# Substitutions in a nanobody against a DUF7673 protein

The target is a DUF7673 domain-containing protein from Xanthomonadaceae.

Target sequence: MNEKTKAALERLLAVAGYDSGQSRRVTDFLLSWWNAESCGKFDPTDMWGLDGDIRVDVVTVLIFIASHQTYPDTLGYGREFERLVAEWRPHLVNKY

Starting nanobody, numbered sequentially along the chain: EVQLVESGGGLVQAGGSLRLSCVASGITSNFGRMAWYRQPPGNERDWVATIFTGMSIYADSVKGRFTVSRDNAKNTLYLQMNSLEPEDTATYYCWDGYNNIWGQGTLVTVSS

Structure prediction before any mutation:
């Protein structure tokens, strides 16, 4: 993964760490990469609700996903993506 | 290379329990994200449960009845299935999310 793509992914992870409508949309994108069936799919029209620079970062990461068959935890982002699941998909976690 | 072998499937009466095992062999340097999926006869493969480093998540249909766990010393992923229903009948597949590797599956048949 080149430095441009890595920087784009890390900016998206930072956006997902806030509590905004853009944070939700970016999280939906990132989690759909990790496991769409368990954590939800991404609606491409959600990009209409993103600032232009964030939208470009989504496209940069999407191009990487399309050209590489690898997951974010394999790339070393497992902890960051687990945090997204805990924050944005708490209903999937067993509360017993 | 990493290989996954599921076992523990079989025929069980509704209301019964089974424990599935998935043994990982080969180079298994990371046991972060692993999961169970199932494919009912004639249907698409459905997600069942995922285990991460610090938590587990479940499909609504199995939540409260199924428990995913692992023993890192044995490189083994488990699925404890309780209160089984006929709709749980499927081939169950183990998946290693780190390496994107699938097992061959183990058949579970739940009779009424």
């Amino acid at each position: 993964m080149n430095e441009k793509t890595k920087a784009a992914l890390e900016r998206l992870l930072a956006v997902a760490g806030y509590d905004s409508g853009q944070s939700r949309r970016v999280t939906d994108f990132l989690l759909s990469w990790w496991n769409a069936e368990s954590c939800g799919k991404f609606d491409p029209t959600d990009m209409w609700g993103l600032d232009g620079d964030i939208r470009v970062d989504v496209v940069t990461v999407l191009i990487f996903i399309a050209s590489h068959q690898t997951y974010p935890d394999t790339l070393g982002y497992g902890r960051e993506f687990e945090r997204l699941v805990a924050e944005w998909r708490p209903h999937l976690v067993n509360k017993y | 290379e990493v290989q996954l072998v599921e076992s523990g499937g079989g025929l069980v009466q509704a209301g019964g329990s089974l424990r599935l095992s998935c043994v990982a062999s080969g180079i298994t340097s990371n046991f972060g994200r692993m999961a169970w999926y199932r494919q009912p006869p004639g249907n698409e493969r459905d997600w069942v449960a995922t285990i991460f480093t610090g938590m587990s998540i479940y499909a609504d249909s199995v939540k409260g009845r199924f428990t995913v766990s692992r023993d890192n010393a044995k490189n083994t992923l488990y699925l404890q299935m309780n209160s089984l229903e006929p709709e749980d009948t499927a081939t169950y597949y183990c998946w290693d999310g780190y390496n994107n590797i699938w097992g061959q599956g183990t058949l579970v048949t739940v009779s009424s």

All structures and effects on binding here are computed, not measured.

## Arginine in place of Thr53

With arginine in place of Thr53, the nanobody is predicted to bind more weakly than the starting design. This CDR2 threonine hydrogen-bonds to Glu82, on a target helix, through both backbone and side chain. Arginine might seem a natural partner for glutamate, but the candidate has no reliable pose, and a short hydroxyl side chain may simply fit better. The starting design remains the current lead.

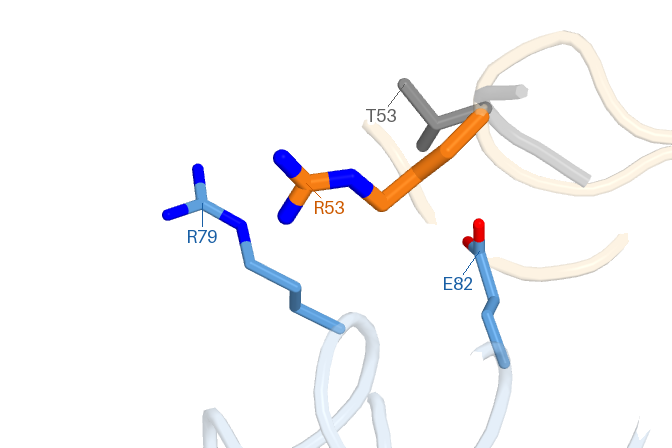
Arginine (orange) in place of Thr53 (gray), overlaid on the earlier pose, with target Arg79 and Glu82 in blue. Throughout, dashed lines are the polar contacts of just the one model drawn; some don't hold up in repeat predictions, and the text doesn't count them.

## Valine in place of Trp95, isoleucine in place of Asn100

Modelling valine in place of Trp95 and isoleucine in place of Asn100 gives essentially unaltered binding. Both original CDR3 residues rest against target Tyr71, and neither replacement keeps a steady contact. Elsewhere, the losses include the salt bridge from binder Arg33 to target Asp73. Binder Tyr98 now reaches Tyr71, however, and binder Tyr37 meets target Glu37, which may compensate. Neither substitution is kept.

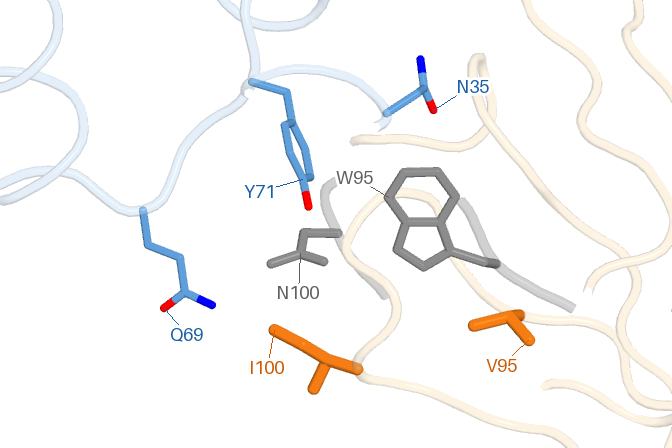
Valine in place of Trp95 and isoleucine in place of Asn100, with target Asn35, Gln69 and Tyr71.

## Arginine in place of Thr53, aspartate in place of Asn100

With arginine in place of Thr53 and aspartate in place of Asn100, predicted binding goes down. The pair alters both a hydrogen-bonding partner of target Glu82 and a packing partner of target Tyr71, and no dependable complex emerges. The arginine is already unfavorable alone, so we learn little about the aspartate. The current lead stands.

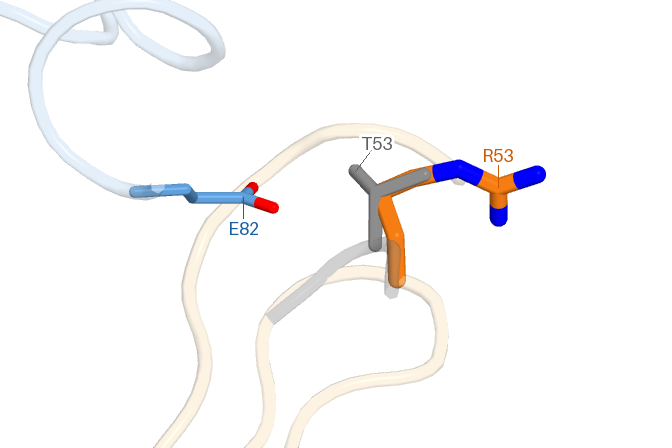
Arginine in place of Thr53, overlaid on the earlier pose beside target Glu82.

## Leucine in place of Ile57

The candidate with leucine in place of Ile57 shows poorer predicted binding. In CDR2, Ile57 lies against target Leu92 and Val93, whereas the leucine version cannot be placed with confidence. The two side chains match in size and hydrophobic character, so this patch probably cares about shape, particularly where the chain branches. Isoleucine stays.

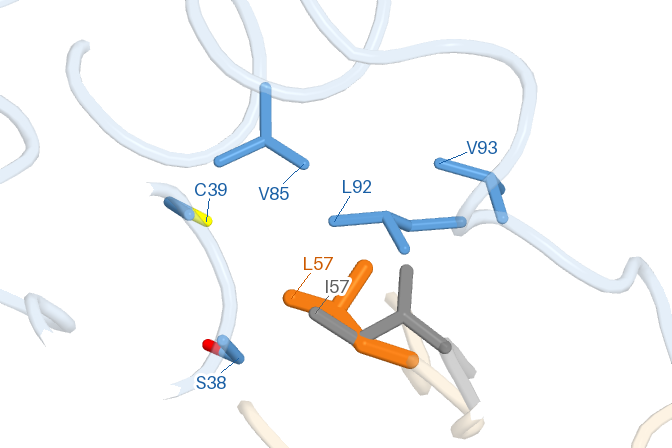
Leucine in place of Ile57, with target Val85, Leu92 and Val93.

## Valine in place of Ser56

A binder with valine in place of Ser56 is predicted to be comparable to the current lead. This CDR2 serine only grazes target Leu92, Val93 and Asn94, and valine just brushes Leu92, so the added hydrophobic surface seems to find little use. Binder Met55 also loses its packing against target Ala86. The substitution is not carried forward.

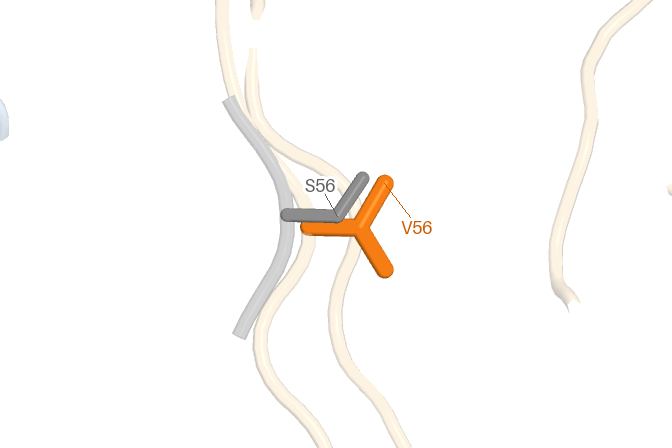
Valine in place of Ser56, with no target residue near enough to draw.

## Alanine in place of Arg33, arginine in place of Phe52

With alanine in place of Arg33 and arginine in place of Phe52, the nanobody is expected to bind more weakly than the current lead. Arg33, in CDR1, packs against target Trp34, hydrogen-bonds to its backbone and forms a salt bridge with target Asp73. Phe52, in CDR2, lies against target Trp34 and Glu82.

The candidate has no trustworthy pose. Stripping away the Arg33 contacts or putting a charge at a packing position could each be responsible, and both substitutions are dropped.

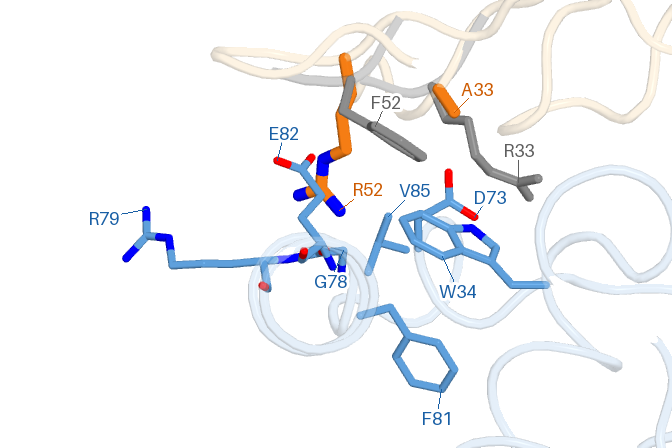
Alanine in place of Arg33 and arginine in place of Phe52, overlaid on the earlier pose with target Trp34, Asp73 and Glu82.

## Methionine in place of Phe52, tryptophan in place of Gly54

Modelling methionine in place of Phe52 and tryptophan in place of Gly54 gives greatly improved binding. Methionine preserves the packing against target Trp34 and Glu82. Where glycine offers a backbone hydrogen bond to Glu82, tryptophan both hydrogen-bonds to that residue and lies against target Ala86.

Covering more of the helix is a plausible source of the gain, although the two CDR2 substitutions are not separated here. Both are kept, and this candidate becomes the current lead.

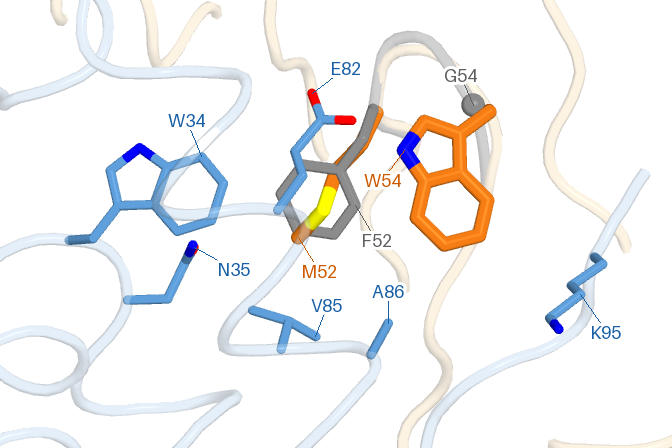
Methionine in place of Phe52 and tryptophan in place of Gly54, with target Trp34, Glu82 and Ala86.

## Glutamine in place of Arg33

With glutamine in place of Arg33, computed binding falls. Glutamine keeps the packing and backbone hydrogen bond at target Trp34, and hydrogen-bonds to target Asn35 and Asp73, but a neutral amide cannot form the salt bridge. Even with new contacts from binder Tyr37 and Thr53, the interface appears to miss arginine's charge or reach. Arg33 is retained.

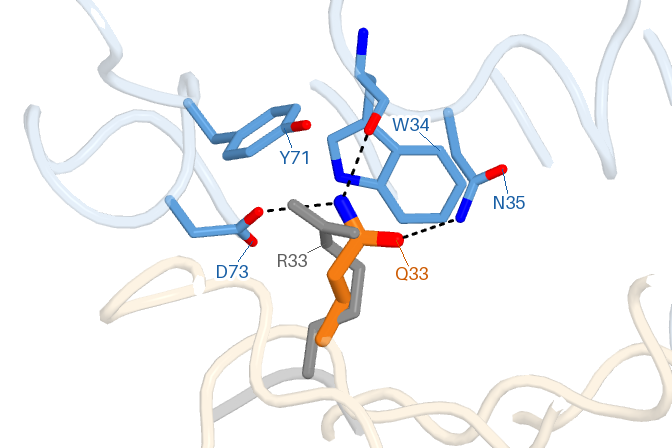
Glutamine in place of Arg33, with target Trp34, Asn35, Tyr71 and Asp73.

## Glutamine in place of Arg33, valine in place of Ser56

The candidate with glutamine in place of Arg33 and valine in place of Ser56 shows much poorer predicted binding. It lacks the arginine that pairs with target Asp73, and its pose is uncertain. Valine is tolerated in the starting design, but in the current lead Ser56 makes a backbone-to-backbone hydrogen bond with target Asn94, so the position may have become more sensitive. The pair is set aside.

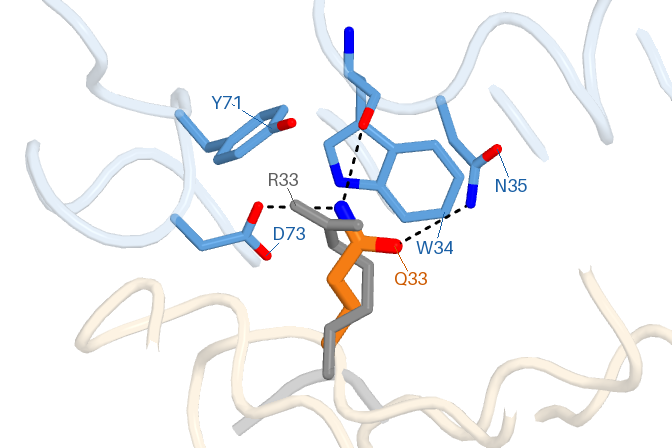
Glutamine in place of Arg33, shown among target Trp34, Asn35, Tyr71 and Asp73.

## Threonine in place of Ile57

A binder with threonine in place of Ile57 is predicted to be far weaker than the current lead. Threonine branches as isoleucine does, but it is smaller and polar, presumably a poor match for target Leu92 and Val93. There is no convincing pose to confirm this. Taken with the leucine result, it suggests that both shape and hydrophobic bulk matter, and Ile57 stays.

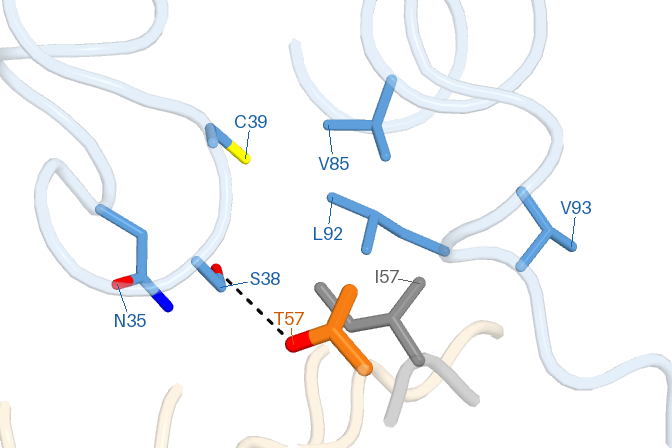
Threonine in place of Ile57, with target Val85, Leu92 and Val93.

## Tyrosine in place of Arg33, serine in place of Tyr98

With tyrosine in place of Arg33 and serine in place of Tyr98, the nanobody is expected to bind far more weakly than the current lead. Tyr98, in CDR3, rests on target Asp73 and Thr74, with its backbone hydrogen-bonded to the latter. Removing that ring along with the Arg33 salt bridge probably undermines the hold around Asp73, though the new geometry is unresolved. Neither substitution is kept.

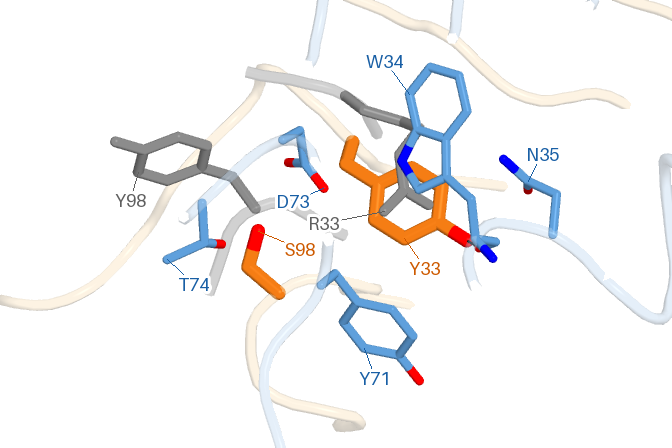
Tyrosine in place of Arg33 and serine in place of Tyr98, with target Trp34, Asp73 and Thr74.

## Phenylalanine in place of Met52, threonine in place of Ser56

Modelling phenylalanine in place of Met52 and threonine in place of Ser56 leaves binding about the same. Phenylalanine covers target Trp34 and Glu82 as methionine does. Threonine keeps the backbone pairing with target Asn94 and adds a side-chain hydrogen bond to it. CDR2 also gains contacts with the target's terminal Tyr96, while binder Met55 comes away from target Ala86.

The current lead is unchanged. That phenylalanine can return without a net cost hints that Trp54 drives the earlier gain, though the threonine clouds the comparison.

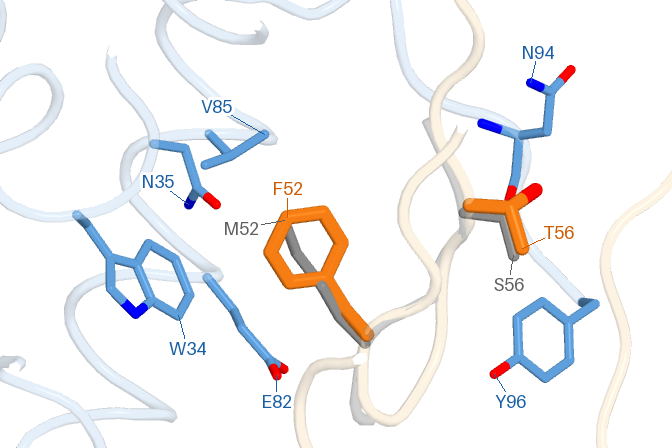
Phenylalanine in place of Met52 and threonine in place of Ser56, with target Trp34, Glu82, Asn94 and Tyr96.

## Serine in place of Trp54, tyrosine in place of Met55

With serine in place of Trp54 and tyrosine in place of Met55, predicted binding drops sharply. Trp54 engages target Glu82 and Ala86, while Met55 nestles among target Glu82, Val85, Ala86 and Val93. Serine may be too small to cover the helix, or tyrosine too bulky and rigid for methionine's niche. No credible pose helps to distinguish these, and both substitutions are discarded.

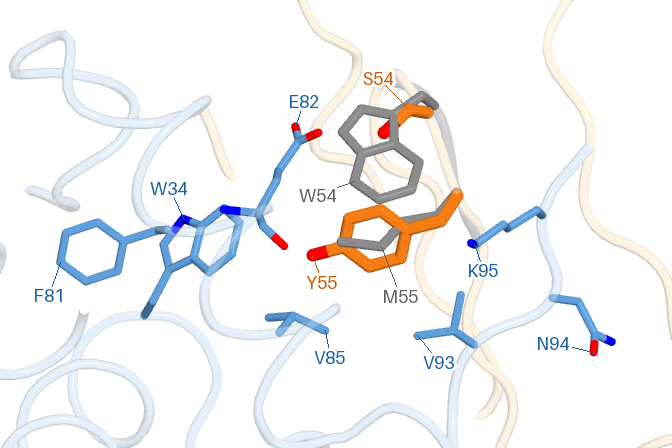
Serine in place of Trp54 and tyrosine in place of Met55, overlaid on the earlier pose with target Glu82, Val85 and Val93.

## Phenylalanine in place of Met52, arginine in place of Thr53

The candidate with phenylalanine in place of Met52 and arginine in place of Thr53 shows much poorer computed binding. Phenylalanine is tolerated in other designs, whereas arginine at 53 again coincides with an ill-defined complex. Disrupting the threonine's hydrogen bonds to target Glu82 is therefore the likelier cause. The current lead holds.

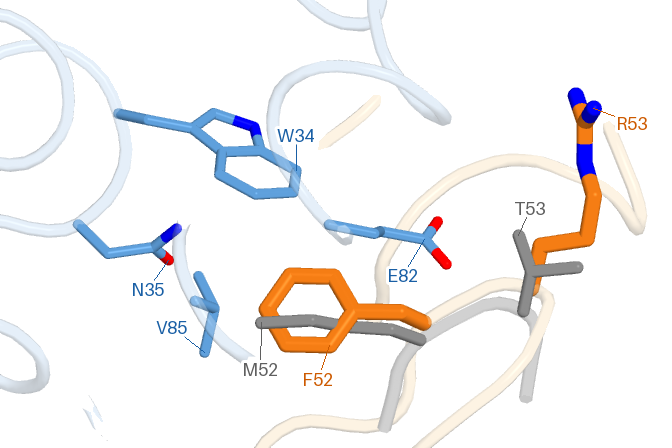
Phenylalanine in place of Met52 and arginine in place of Thr53, with target Trp34 and Glu82.

## Asparagine in place of Ser56

A binder with asparagine in place of Ser56 is predicted to be far stronger than the current lead. Local contacts do not explain it: the backbone pairing with target Asn94 disappears, and asparagine only skims target Leu92, Val93 and Asn94.

Farther away, the backbone of binder Gly32 gains a hydrogen bond to target Asn35, and binder Arg33 trades its salt bridge for packing and a hydrogen bond with target Tyr71. Binder Trp47 and Tyr98 lose contacts with target Glu37 and Thr74, respectively. Asparagine may favor a CDR2 conformation that reseats the nanobody. This candidate becomes the current lead.

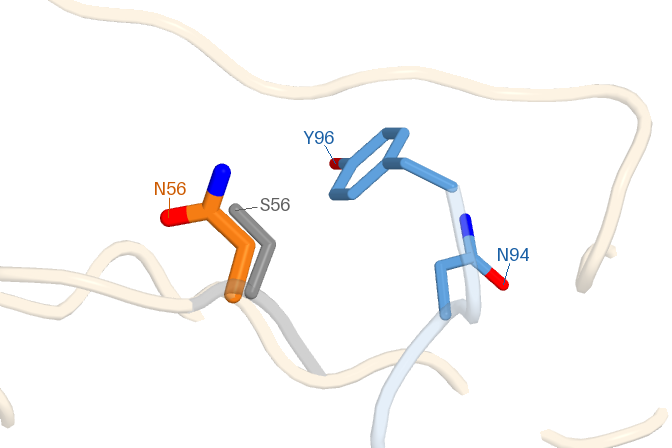
Asparagine in place of Ser56, with target Asn94 and Tyr96.

## Lysine in place of Phe31

With lysine in place of Phe31, the nanobody is predicted to bind far more weakly than the current lead. This CDR1 phenylalanine hardly reaches target Asp73, and lysine makes no lasting contact. Yet binder Gly32, Arg33 and Tyr37 lose their hydrogen bonds to target Asn35, Tyr71 and Glu37, respectively, while Arg33 regains its salt bridge with Asp73. The ring may support the loop's shape from within. Phe31 stays.

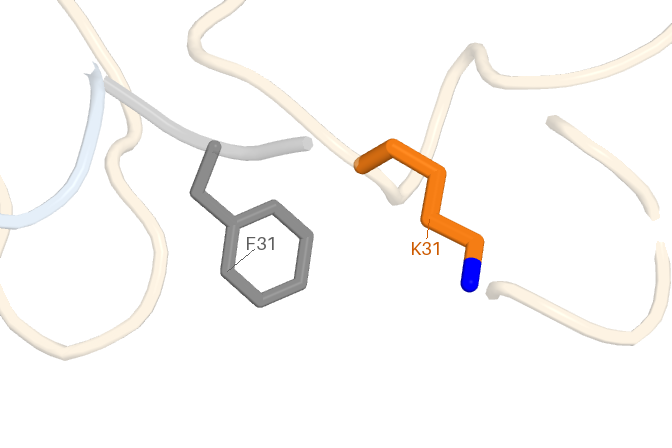
Lysine in place of Phe31, with the earlier binder overlaid on the new pose and no target residue near enough to draw.

## The resulting design

The best design carries methionine in place of Phe52, tryptophan in place of Gly54 and asparagine in place of Ser56. Its interface is modelled with confidence, and it is predicted to bind far better than the starting nanobody.

Final sequence: EVQLVESGGGLVQAGGSLRLSCVASGITSNFGRMAWYRQPPGNERDWVATIMTWMNIYADSVKGRFTVSRDNAKNTLYLQMNSLEPEDTATYYCWDGYNNIWGQGTLVTVSS

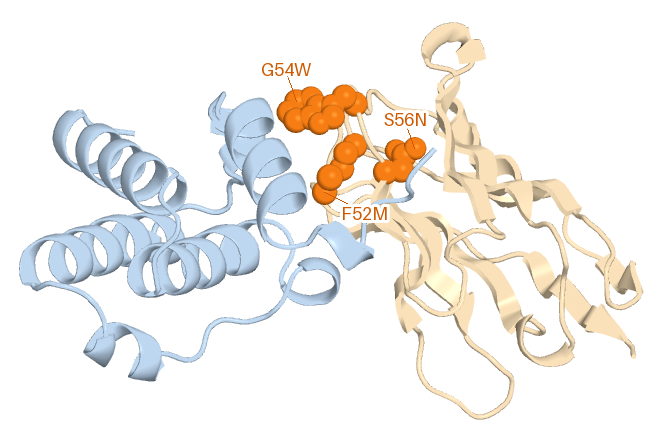
The whole final complex, with the target in pale blue, the binder in pale orange and the substituted side chains as orange spheres.

## What this target wants from a binder

The predictions favor a CDR2 that covers the target helix around Glu82. On the binder, that means methionine or phenylalanine at 52, a hydrogen-bonding threonine at 53, tryptophan at 54 (finally resting on target Arg79 and Glu82) and a flexible methionine at 55. Asparagine is preferred at 56, apparently for indirect reasons, and isoleucine at 57 against target Leu92.

They also favor binder Arg33 beside target Trp34, with Phe31 kept nearby, although the arginine's salt bridge is not essential. Binder Tyr98 meets target Tyr71 and Asp73, and binder Gly32, Tyr37, Trp47, Tyr58 and Lys63, none of them varied, complete the interface.

The predictions argue against arginine at 53, leucine or threonine at 57, glutamine at 33 and lysine at 31. They also caution against judging a substitution by its own contacts, since residues that scarcely touch this target can shift predicted binding a long way.